Recognition of ribosomal protein eL33 by a designed nanobody

The target is large ribosomal subunit protein eL33 from a Candidatus Bathyarchaeota archaeon: MVKEKTEGLTYATVINFRIGLKTQKNNELLLKIPNIEDSSRAAGYIGKKVVCLLGSKKIHGKIVDVHGKNGVVRARFKKGLPGDVVGTKVLVF

The starting binder is a 121-residue nanobody (VHH): QVQLQESGGGLVQAGGSLRLSCAASGRTSSIDAYGWFRQAPGTEREFVAAILWIDGSPYYADSVKGRFTISIDKAKNTVYLQMNSLKPEDTAVYYCAAAEFPNRYYMDQYWGQGTQVTVSS

A model of the two together, with the target as the first chain:
Amino acid sequence: MVKEKTEGLTYATVINFRIGLKTQKNNELLLKIPNIEDSSRAAGYIGKKVVCLLGSKKIHGKIVDVHGKNGVVRARFKKGLPGDVVGTKVLVF
Amino acid sequence: QVQLQESGGGLVQAGGSLRLSCAASGRTSSIDAYGWFRQAPGTEREFVAAILWIDGSPYYADSVKGRFTISIDKAKNTVYLQMNSLKPEDTAVYYCAAAEFPNRYYMDQYWGQGTQVTVSS
């Protein structure tokens, strides 16, 4: 794995859902991590924990795979997420 | 807006322990997470540990898991890093950081000035 430079707590931006909003299929998100532009570097994030903060709640997930060739990753969460998470930031550990 | 002051660094022999403190002041009520990072000379700053404000859930880098413990005293707005079984490789300047989400689309981060930890063999 390539050791990743960090300037602070690592975050990712939610690009999209894989599925609509009403089912447990809403528990997979596509994420973009800053400055990660290819699948080789993105693969170094597989297995890392992600946390979505929703007011006083949190939803935990994990990066499970790369998506495409441009550095996007796919994360699976323990619960479905509301539709307004697209565009928001999640913490990556 | 948020000021972070680290303390507790110093010189210790390998196998020893230190506890770092990070006192937060100013507009701290909106902080969602605190963390510790470290940087050795000639290297990039690396993540060490983080703790969520809402429930104290901790997260650790693999290199420190099992040896370091992060905790928070909410009444004092102070974050601690208990470092046990220290190794020469842990030698670095340790930085406290705080993050807030003013809204879910934007994250702000704040940094302390750092405290030196030196582990001799």
């Amino acid at each position: 794995m390539v050791k990743e430079k960090t300037e602070g707590l690592t975050y990712a931006t939610v690009i999209n859902f894989r599925i609509g909003l009403k089912t447990q299929k809403n528990n997979e998100l596509l994420l973009k991590i800053p400055n990660i532009e290819d699948s080789s570097r993105a693969a170094g994030y597989i297995g890392k924990k992600v946390v979505c903060l929703l007011g006083s709640k949190k939803i935990h997930g994990k990066i499970v795979d790369v998506h495409g060739k441009n550095g996007v990753v796919r994360a699976r969460f323990k619960k479905g997420l509301p539709g307004d998470v697209v565009g928001t930031k999640v913490l990556v550990f | 807006q948020v000021q972070l002051q680290e303390s507790g660094g110093g010189l210790v022999q390998a196998g020893g322990s230190l506890r770092l403190s990070c006192a937060a002041s100013g507009r701290t009520s909106s902080i969602d997470a605190y963390g510790w990072f470290r940087q050795a000379p000639g290297t990039e700053r690396e993540f060490v540990a983080a703790i969520l404000w809402i429930d104290g859930s901790p997260y650790y880098a693999d290199s420190v898991k099992g040896r370091f413990t992060i905790s928070i005293d909410k009444a004092k707005n102070t974050v601690y890093l208990q470092m046990n079984s220290l190794k020469p490789e842990d030698t670095a300047v340790y930085y406290c950081a705080a993050a807030e989400f003013p809204n879910r689309y934007y994250m702000d981060q704040y940094w302390g000035q750092g405290t030196q930890v030196t582990v001799s063999s």

The site lies mainly on the target's β-strands, where hydrophobic Leu9, Val51, Leu53, Leu91 and Phe93 sit among Lys49, Lys58 and Lys89. The binder's CDR2 loop faces target Lys58 and Phe93, CDR3 runs beside target Gly87 to Lys89, and framework residues meet the target's N-terminal segment. Numbering is sequential along each chain and follows no antibody scheme.

Every structure and outcome here is computed, and none is measured. Each round mutates the working design, the best so far, and is compared with it. Mutations carry forward only when the variant scores above it.

1. With p.Leu52Phe/p.Tyr105Arg, the binder scores about level with the starting design. In CDR2, Leu52 touches only target Lys58, whereas the larger phenylalanine also reaches Val51, Leu53, Leu91 and Phe93. In CDR3, Arg105 stays against target Gly87 and Thr88 and adds hydrogen bonds to the backbone of Val86 and Gly87. Binder Lys65, however, comes close to target Lys49, and repulsion between them may offset the added contacts.

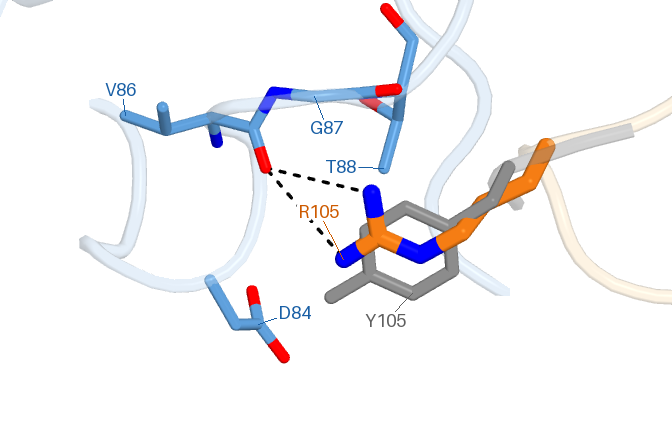
Close-up of p.Tyr105Arg, with the old side chain gray, the new one orange, and target Asp84, Val86, Gly87 and Thr88 blue. The close-ups each come from a single predicted structure, whose polar contacts are dashed; the text counts only contacts that most of the models share.

2. The CDR2 mutation p.Ala50Leu leaves the score essentially unchanged. Alanine and leucine both rest against target Phe93. This arrangement of the interface appears to accommodate the extra bulk, but leucine finds no new partner.

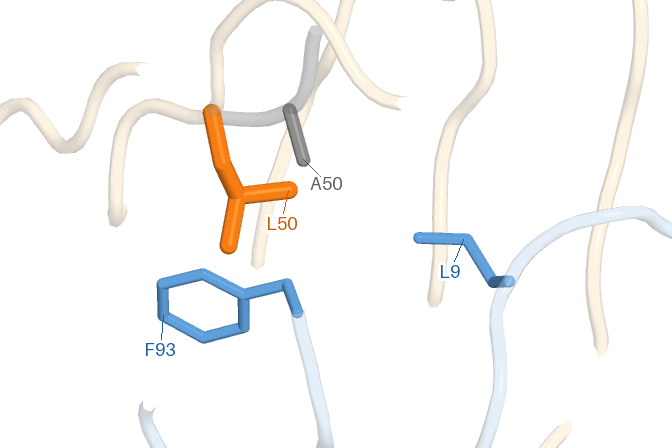
The mutation p.Ala50Leu beside target Leu9 and Phe93.

3. The pair p.Tyr59Phe/p.Arg104His scores on a par with the working design. In CDR2, Phe59 preserves the ring's contacts with target Lys49, Val51, His60 and Phe93, but has no hydroxyl to hydrogen-bond to His60. Binder Ser57 also loses its bond to target Lys58. In CDR3, His104 gives up the salt bridge to target Asp84, retaining the contact with Thr88 and the backbone bond to Lys89. The lost polar interactions seem dispensable in this combination.

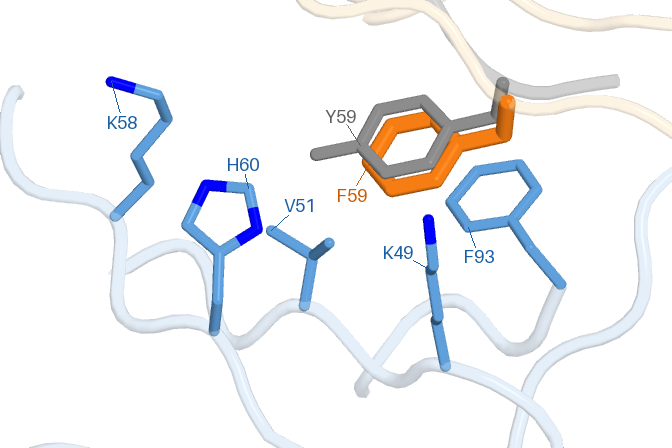
The mutation p.Tyr59Phe among target Lys49, Val51, His60 and Phe93.

4. Combining p.Arg104His/p.Met107Glu in CDR3 gives a score below the working design. Arg104 pairs with target Asp84 and Met107 lies against target Tyr11, but the variant cannot be placed reliably. Since His104 is tolerated in round 3, suspicion falls on putting a charged glutamate at a nonpolar contact, although that change is not tested alone.

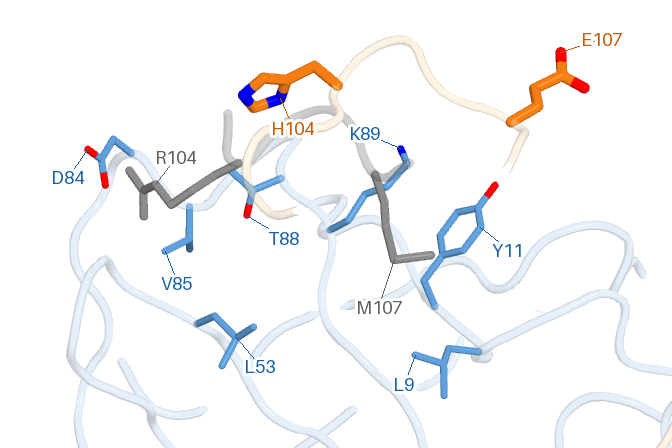
The p.Arg104His/p.Met107Glu variant laid onto the earlier design's pose, with target Tyr11, Asp84, Thr88 and Lys89.

5. On its own, p.Gln109Phe scores below the working design. This CDR3 glutamine lies along target Gly8 and Leu9 and hydrogen-bonds to the Leu9 backbone. The variant has no dependable predicted position, so its contacts are unknown. A rigid ring may be hard to fit here with the rest of the loop unchanged.

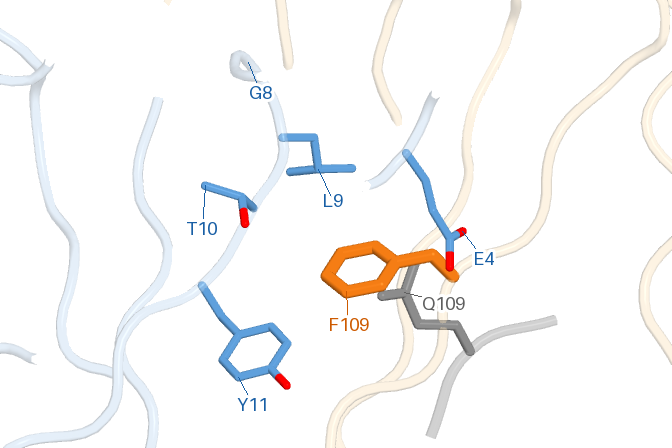
The mutation p.Gln109Phe near target Gly8, Leu9, Thr10 and Tyr11.

6. Together, p.Phe101Met/p.Gln109Phe score about the same as the working design. In CDR3, Met101 keeps phenylalanine's contacts with target Leu53 and Lys89 but loses Leu91, while position 109 leaves target Gly8 and Leu9 for Tyr11. Binder Trp111 parts from target Glu7 and Gly8, and binder Arg45 approaches the like-charged target Lys5. Comparison with round 5 shows that Met101 compensates for Phe109, perhaps because its flexibility lets the loop resettle.

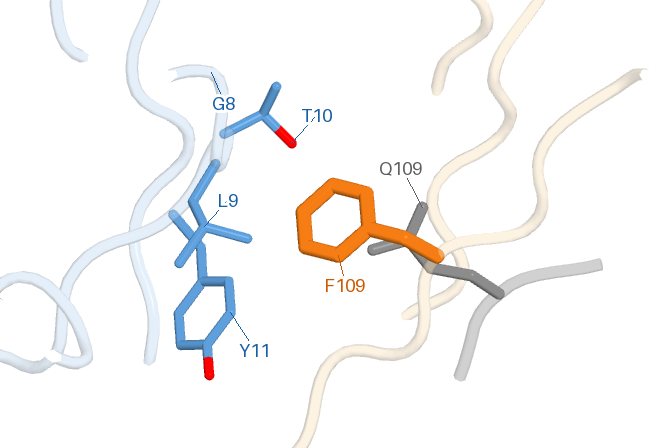
The p.Gln109Phe mutation of this pair, with target Gly8, Leu9, Thr10 and Tyr11.

7. The CDR2 variant p.Leu52His/p.Asp55Ser scores below the working design. Both original residues touch target Lys58, and Asp55 forms a salt bridge with it. Serine removes that charge pairing and histidine makes a hydrophobic position polar. Either could be responsible, and the modelled complex is too uncertain to distinguish them.

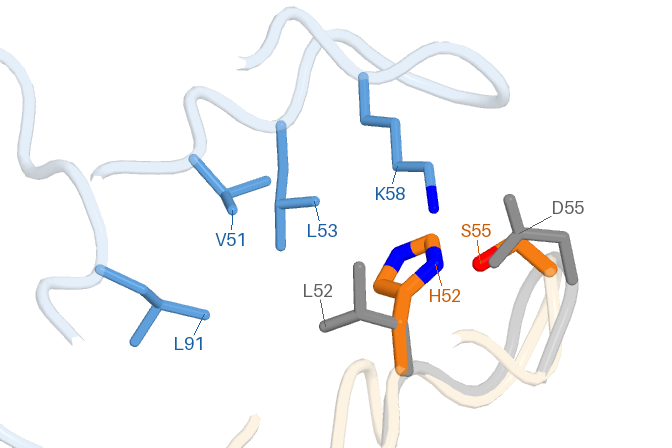
The p.Leu52His/p.Asp55Ser variant laid onto the earlier design's pose, with target Val51, Leu53, Lys58 and Leu91.

8. With p.Phe101Met/p.Gln109Met, the variant scores above the working design and replaces it. Met101 lies against target Lys89 and Leu91, releasing Leu53, and Met109 touches target Leu9 without glutamine's hydrogen bond. Contacts shift elsewhere too: binder Ala50 gains target Leu9, binder Leu52 gains target Phe93, and binder Phe47 trades Phe93 for target Gly8. Binder Trp111 leaves target Glu7 and Gly8. The flexible, nonpolar methionines may allow closer seating around Leu9 and Phe93. Round 6 indicates that methionine suits position 109 better than phenylalanine, but the gain over the start belongs to the pair.

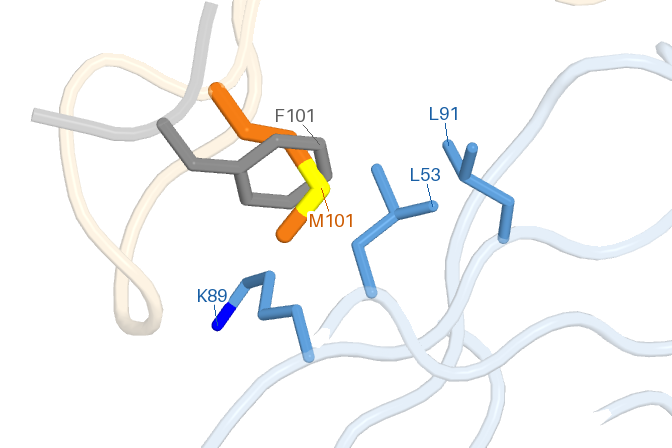
The mutation p.Phe101Met beside target Leu53, Lys89 and Leu91.

9. Applied to the new working design, p.Ala50Leu scores far below it. Ala50 now touches both target Leu9 and Phe93, and the leucine variant yields no trustworthy complex. The same mutation is harmless in round 2, which suggests that the rearranged interface has used up the spare room.

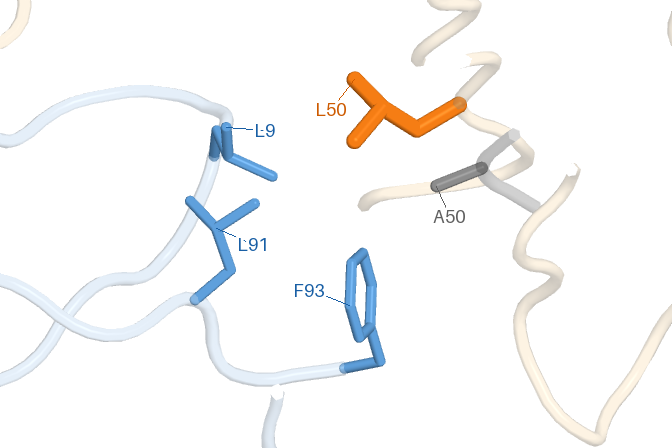
The mutation p.Ala50Leu with target Leu9, Leu91 and Phe93.

10. In CDR1, p.Tyr34Asp scores below the working design. Tyrosine only grazes target Leu9, and aspartate makes no consistent contact. Yet binder Phe47 and Ala50 both lose Leu9, and binder Leu52 loses target Phe93. The ring may support neighbouring binder residues in a way that a short, charged side chain cannot.

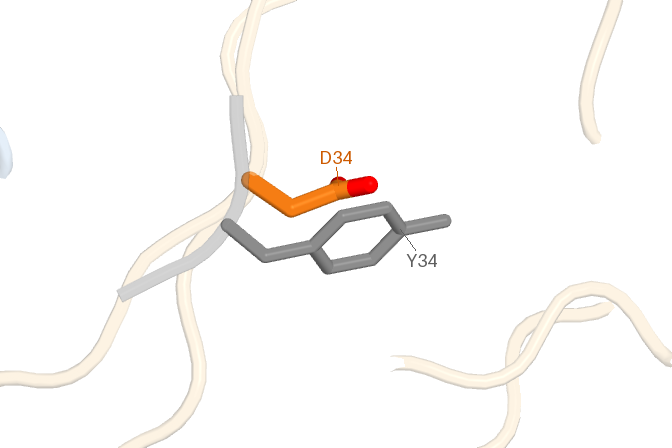
The mutation p.Tyr34Asp, with no target residue close enough to be drawn.

11. A score far below the working design follows from p.Ala50Val. Alanine's methyl group meets target Leu9 and Phe93, whereas the valine variant cannot be positioned with confidence. As with leucine in round 9, crowding is the likely cause, and even a small branched side chain seems too much for this arrangement.

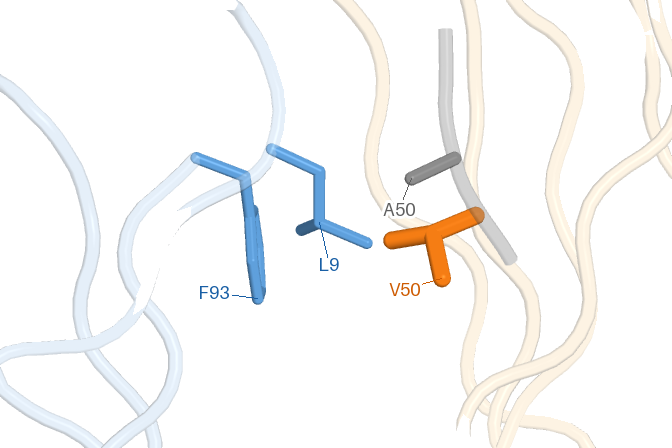
The mutation p.Ala50Val beside target Leu9 and Phe93.

12. The combination p.Gly56Asp/p.Met109Asp scores below the working design. Position 56 in CDR2 has no lasting target contact before or after. Asp109 only brushes target Leu9, where methionine makes a nonpolar contact. Binder Phe47 swings from target Gly8 and Leu9 back to Phe93, and binder Glu44 loses target Lys5, although binder Met107 and Trp111 gain target Leu91 and Gly8, respectively. A carboxylate is plausibly a poor partner for Leu9, but the mutations are not separated.

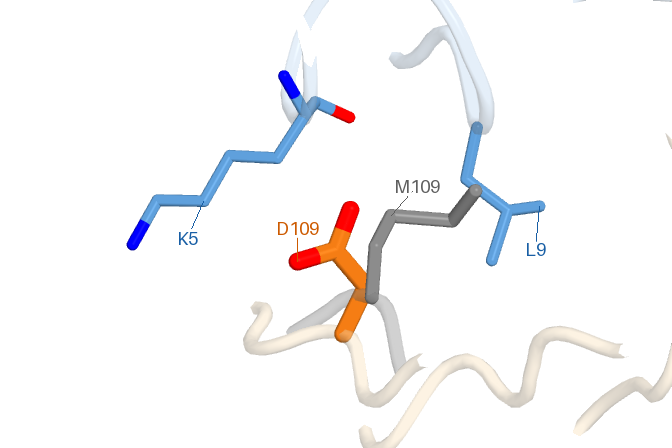
The mutation p.Met109Asp near target Lys5 and Leu9.

13. Taken alone, p.Leu52Phe scores far below the working design. Leucine now fits against target Val51, Lys58 and Phe93, and no reliable placement emerges with phenylalanine. The ring is tolerated in round 1, alongside Arg105 and before the contacts shift, so the apparent size limit probably depends on the surrounding design.

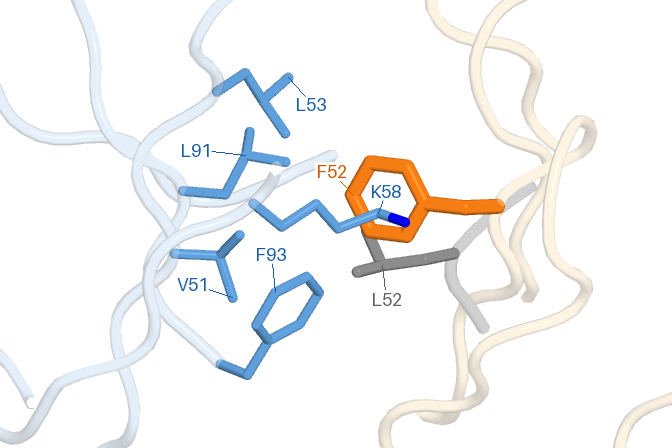
The mutation p.Leu52Phe among target Val51, Leu53, Lys58, Leu91 and Phe93.

14. The single mutation p.Asp55Ser scores below the working design. Short, neutral serine cannot reproduce the salt bridge to target Lys58, and the variant's position on the target is uncertain. This points to a useful charge pair, whose loss may also account for some of the decline in round 7.

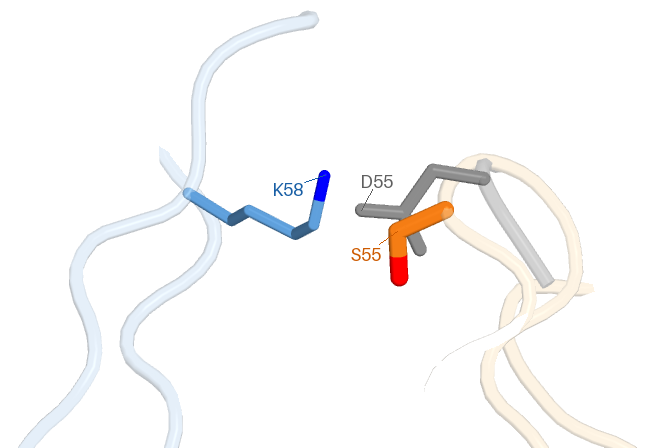
The mutation p.Asp55Ser beside target Lys58.

15. With p.Tyr59Phe, the binder scores above the working design, and the mutation is kept. The ring remains against target Lys49 and Phe93, loses its hydrogen bond to His60 and gains Val51. Binder Leu52 meanwhile loses contact with target Lys58. A wholly nonpolar ring may suit this patch better. The same mutation brings no gain in round 3, where His104 accompanies it and the new methionines are absent.

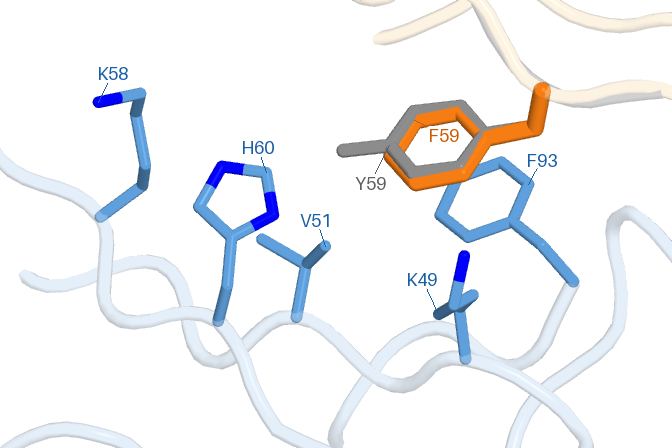
The mutation p.Tyr59Phe with target Lys49, Val51, Lys58, His60 and Phe93.

16. The CDR3 variant p.Tyr106Arg scores above the working design and takes its place. Both tyrosine and arginine make only marginal contact with target Lys89, and arginine offers a lysine no charge complementarity. The contacts do not explain this gain.

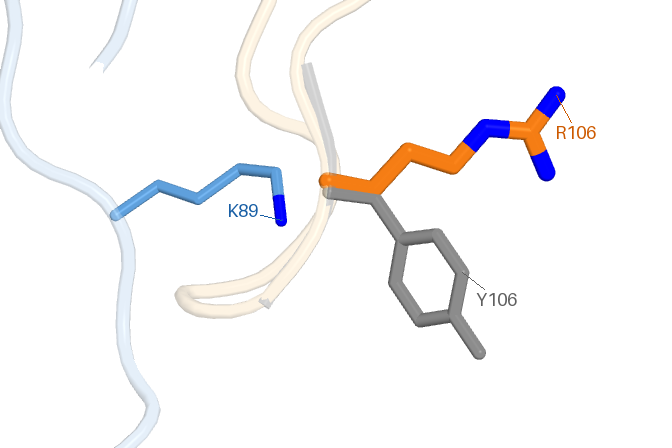
The mutation p.Tyr106Arg near target Lys89.

17. The reversion p.Phe59Tyr scores below the working design. Either ring rests on target Lys49 and Phe93, and binder Leu52 regains target Lys58. The restored hydroxyl forms no bond to target His60 here, so it may cost some solvation without any return. The result agrees with round 15.

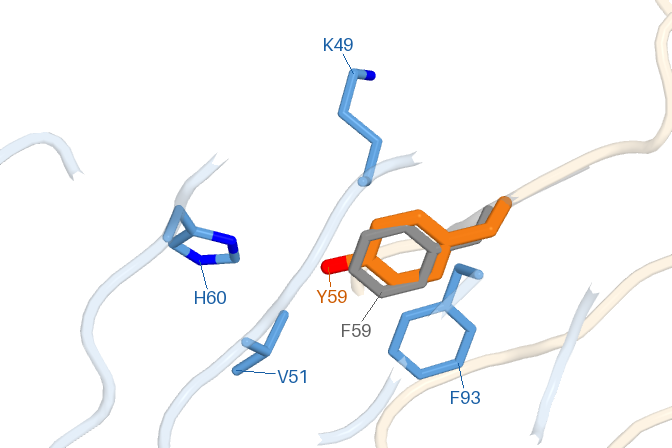
The mutation p.Phe59Tyr among target Lys49, Val51, His60 and Phe93.

18. At the same position, p.Phe59Met scores far below the working design. Methionine keeps target Phe93 but exchanges Lys49 for Lys48. Binder Leu52 loses target Val51, and binder Tyr105 loses its backbone hydrogen bond to target Lys89. Hydrophobicity alone appears insufficient, and the flat, rigid ring may help hold both CDR2 and CDR3 in register with the target.

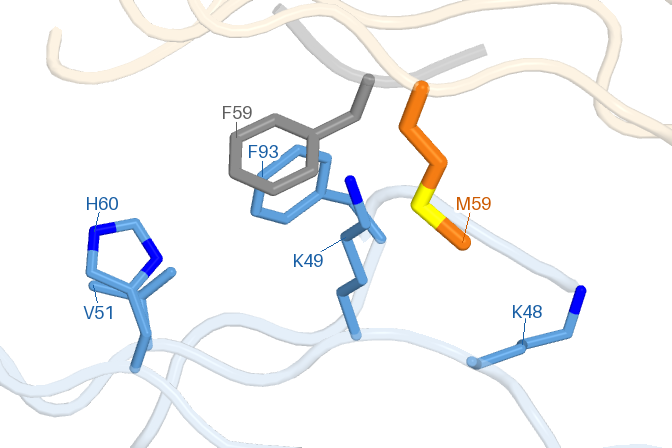
The mutation p.Phe59Met with target Lys48, Lys49, Val51, His60 and Phe93.

The best design overall comes from round 16 and carries p.Tyr59Phe/p.Phe101Met/p.Tyr106Arg/p.Gln109Met. It scores far above the start, and its interface is predicted with confidence.

Its sequence is: QVQLQESGGGLVQAGGSLRLSCAASGRTSSIDAYGWFRQAPGTEREFVAAILWIDGSPFYADSVKGRFTISIDKAKNTVYLQMNSLKPEDTAVYYCAAAEMPNRYRMDMYWGQGTQVTVSS

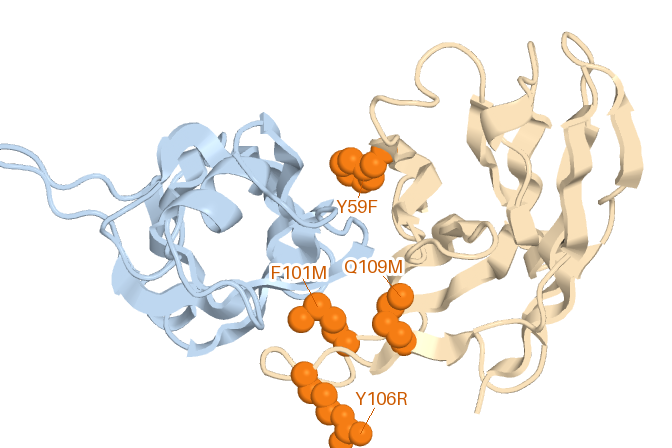
The whole final complex, with the target pale blue, the binder pale orange and the side chains that differ from the start as orange spheres.

The predictions favor a binder that fits closely over target Leu9 and Phe93. Binder Phe37, Phe47, Ala99 and Met109 gather around Leu9, binder Leu52 and Phe59 cover Phe93, and Ala50 touches both. In this arrangement, the preferred side chains are very small at 50, aliphatic at 52, aromatic without a hydroxyl at 59, and flexible and nonpolar at 101 and 109 together. Arginine is favored over tyrosine at 106 for reasons that remain unclear.

Around this centre, the predictions favor an acidic residue at binder position 55, opposite target Lys58. The best design also retains Met107 against target Tyr11, backbone bonds from Arg104 and Tyr105 to target Lys89, and a salt bridge from Arg104 to target Asp84, though none of these is shown to be essential. The changes to avoid are added bulk at 50 or 52 once the methionines are in place, loss of the ring at 59, loss of the charge at 55, and aspartate at 34. Acidic residues at 107 and 109 also look unfavorable, although that evidence comes only from paired mutations.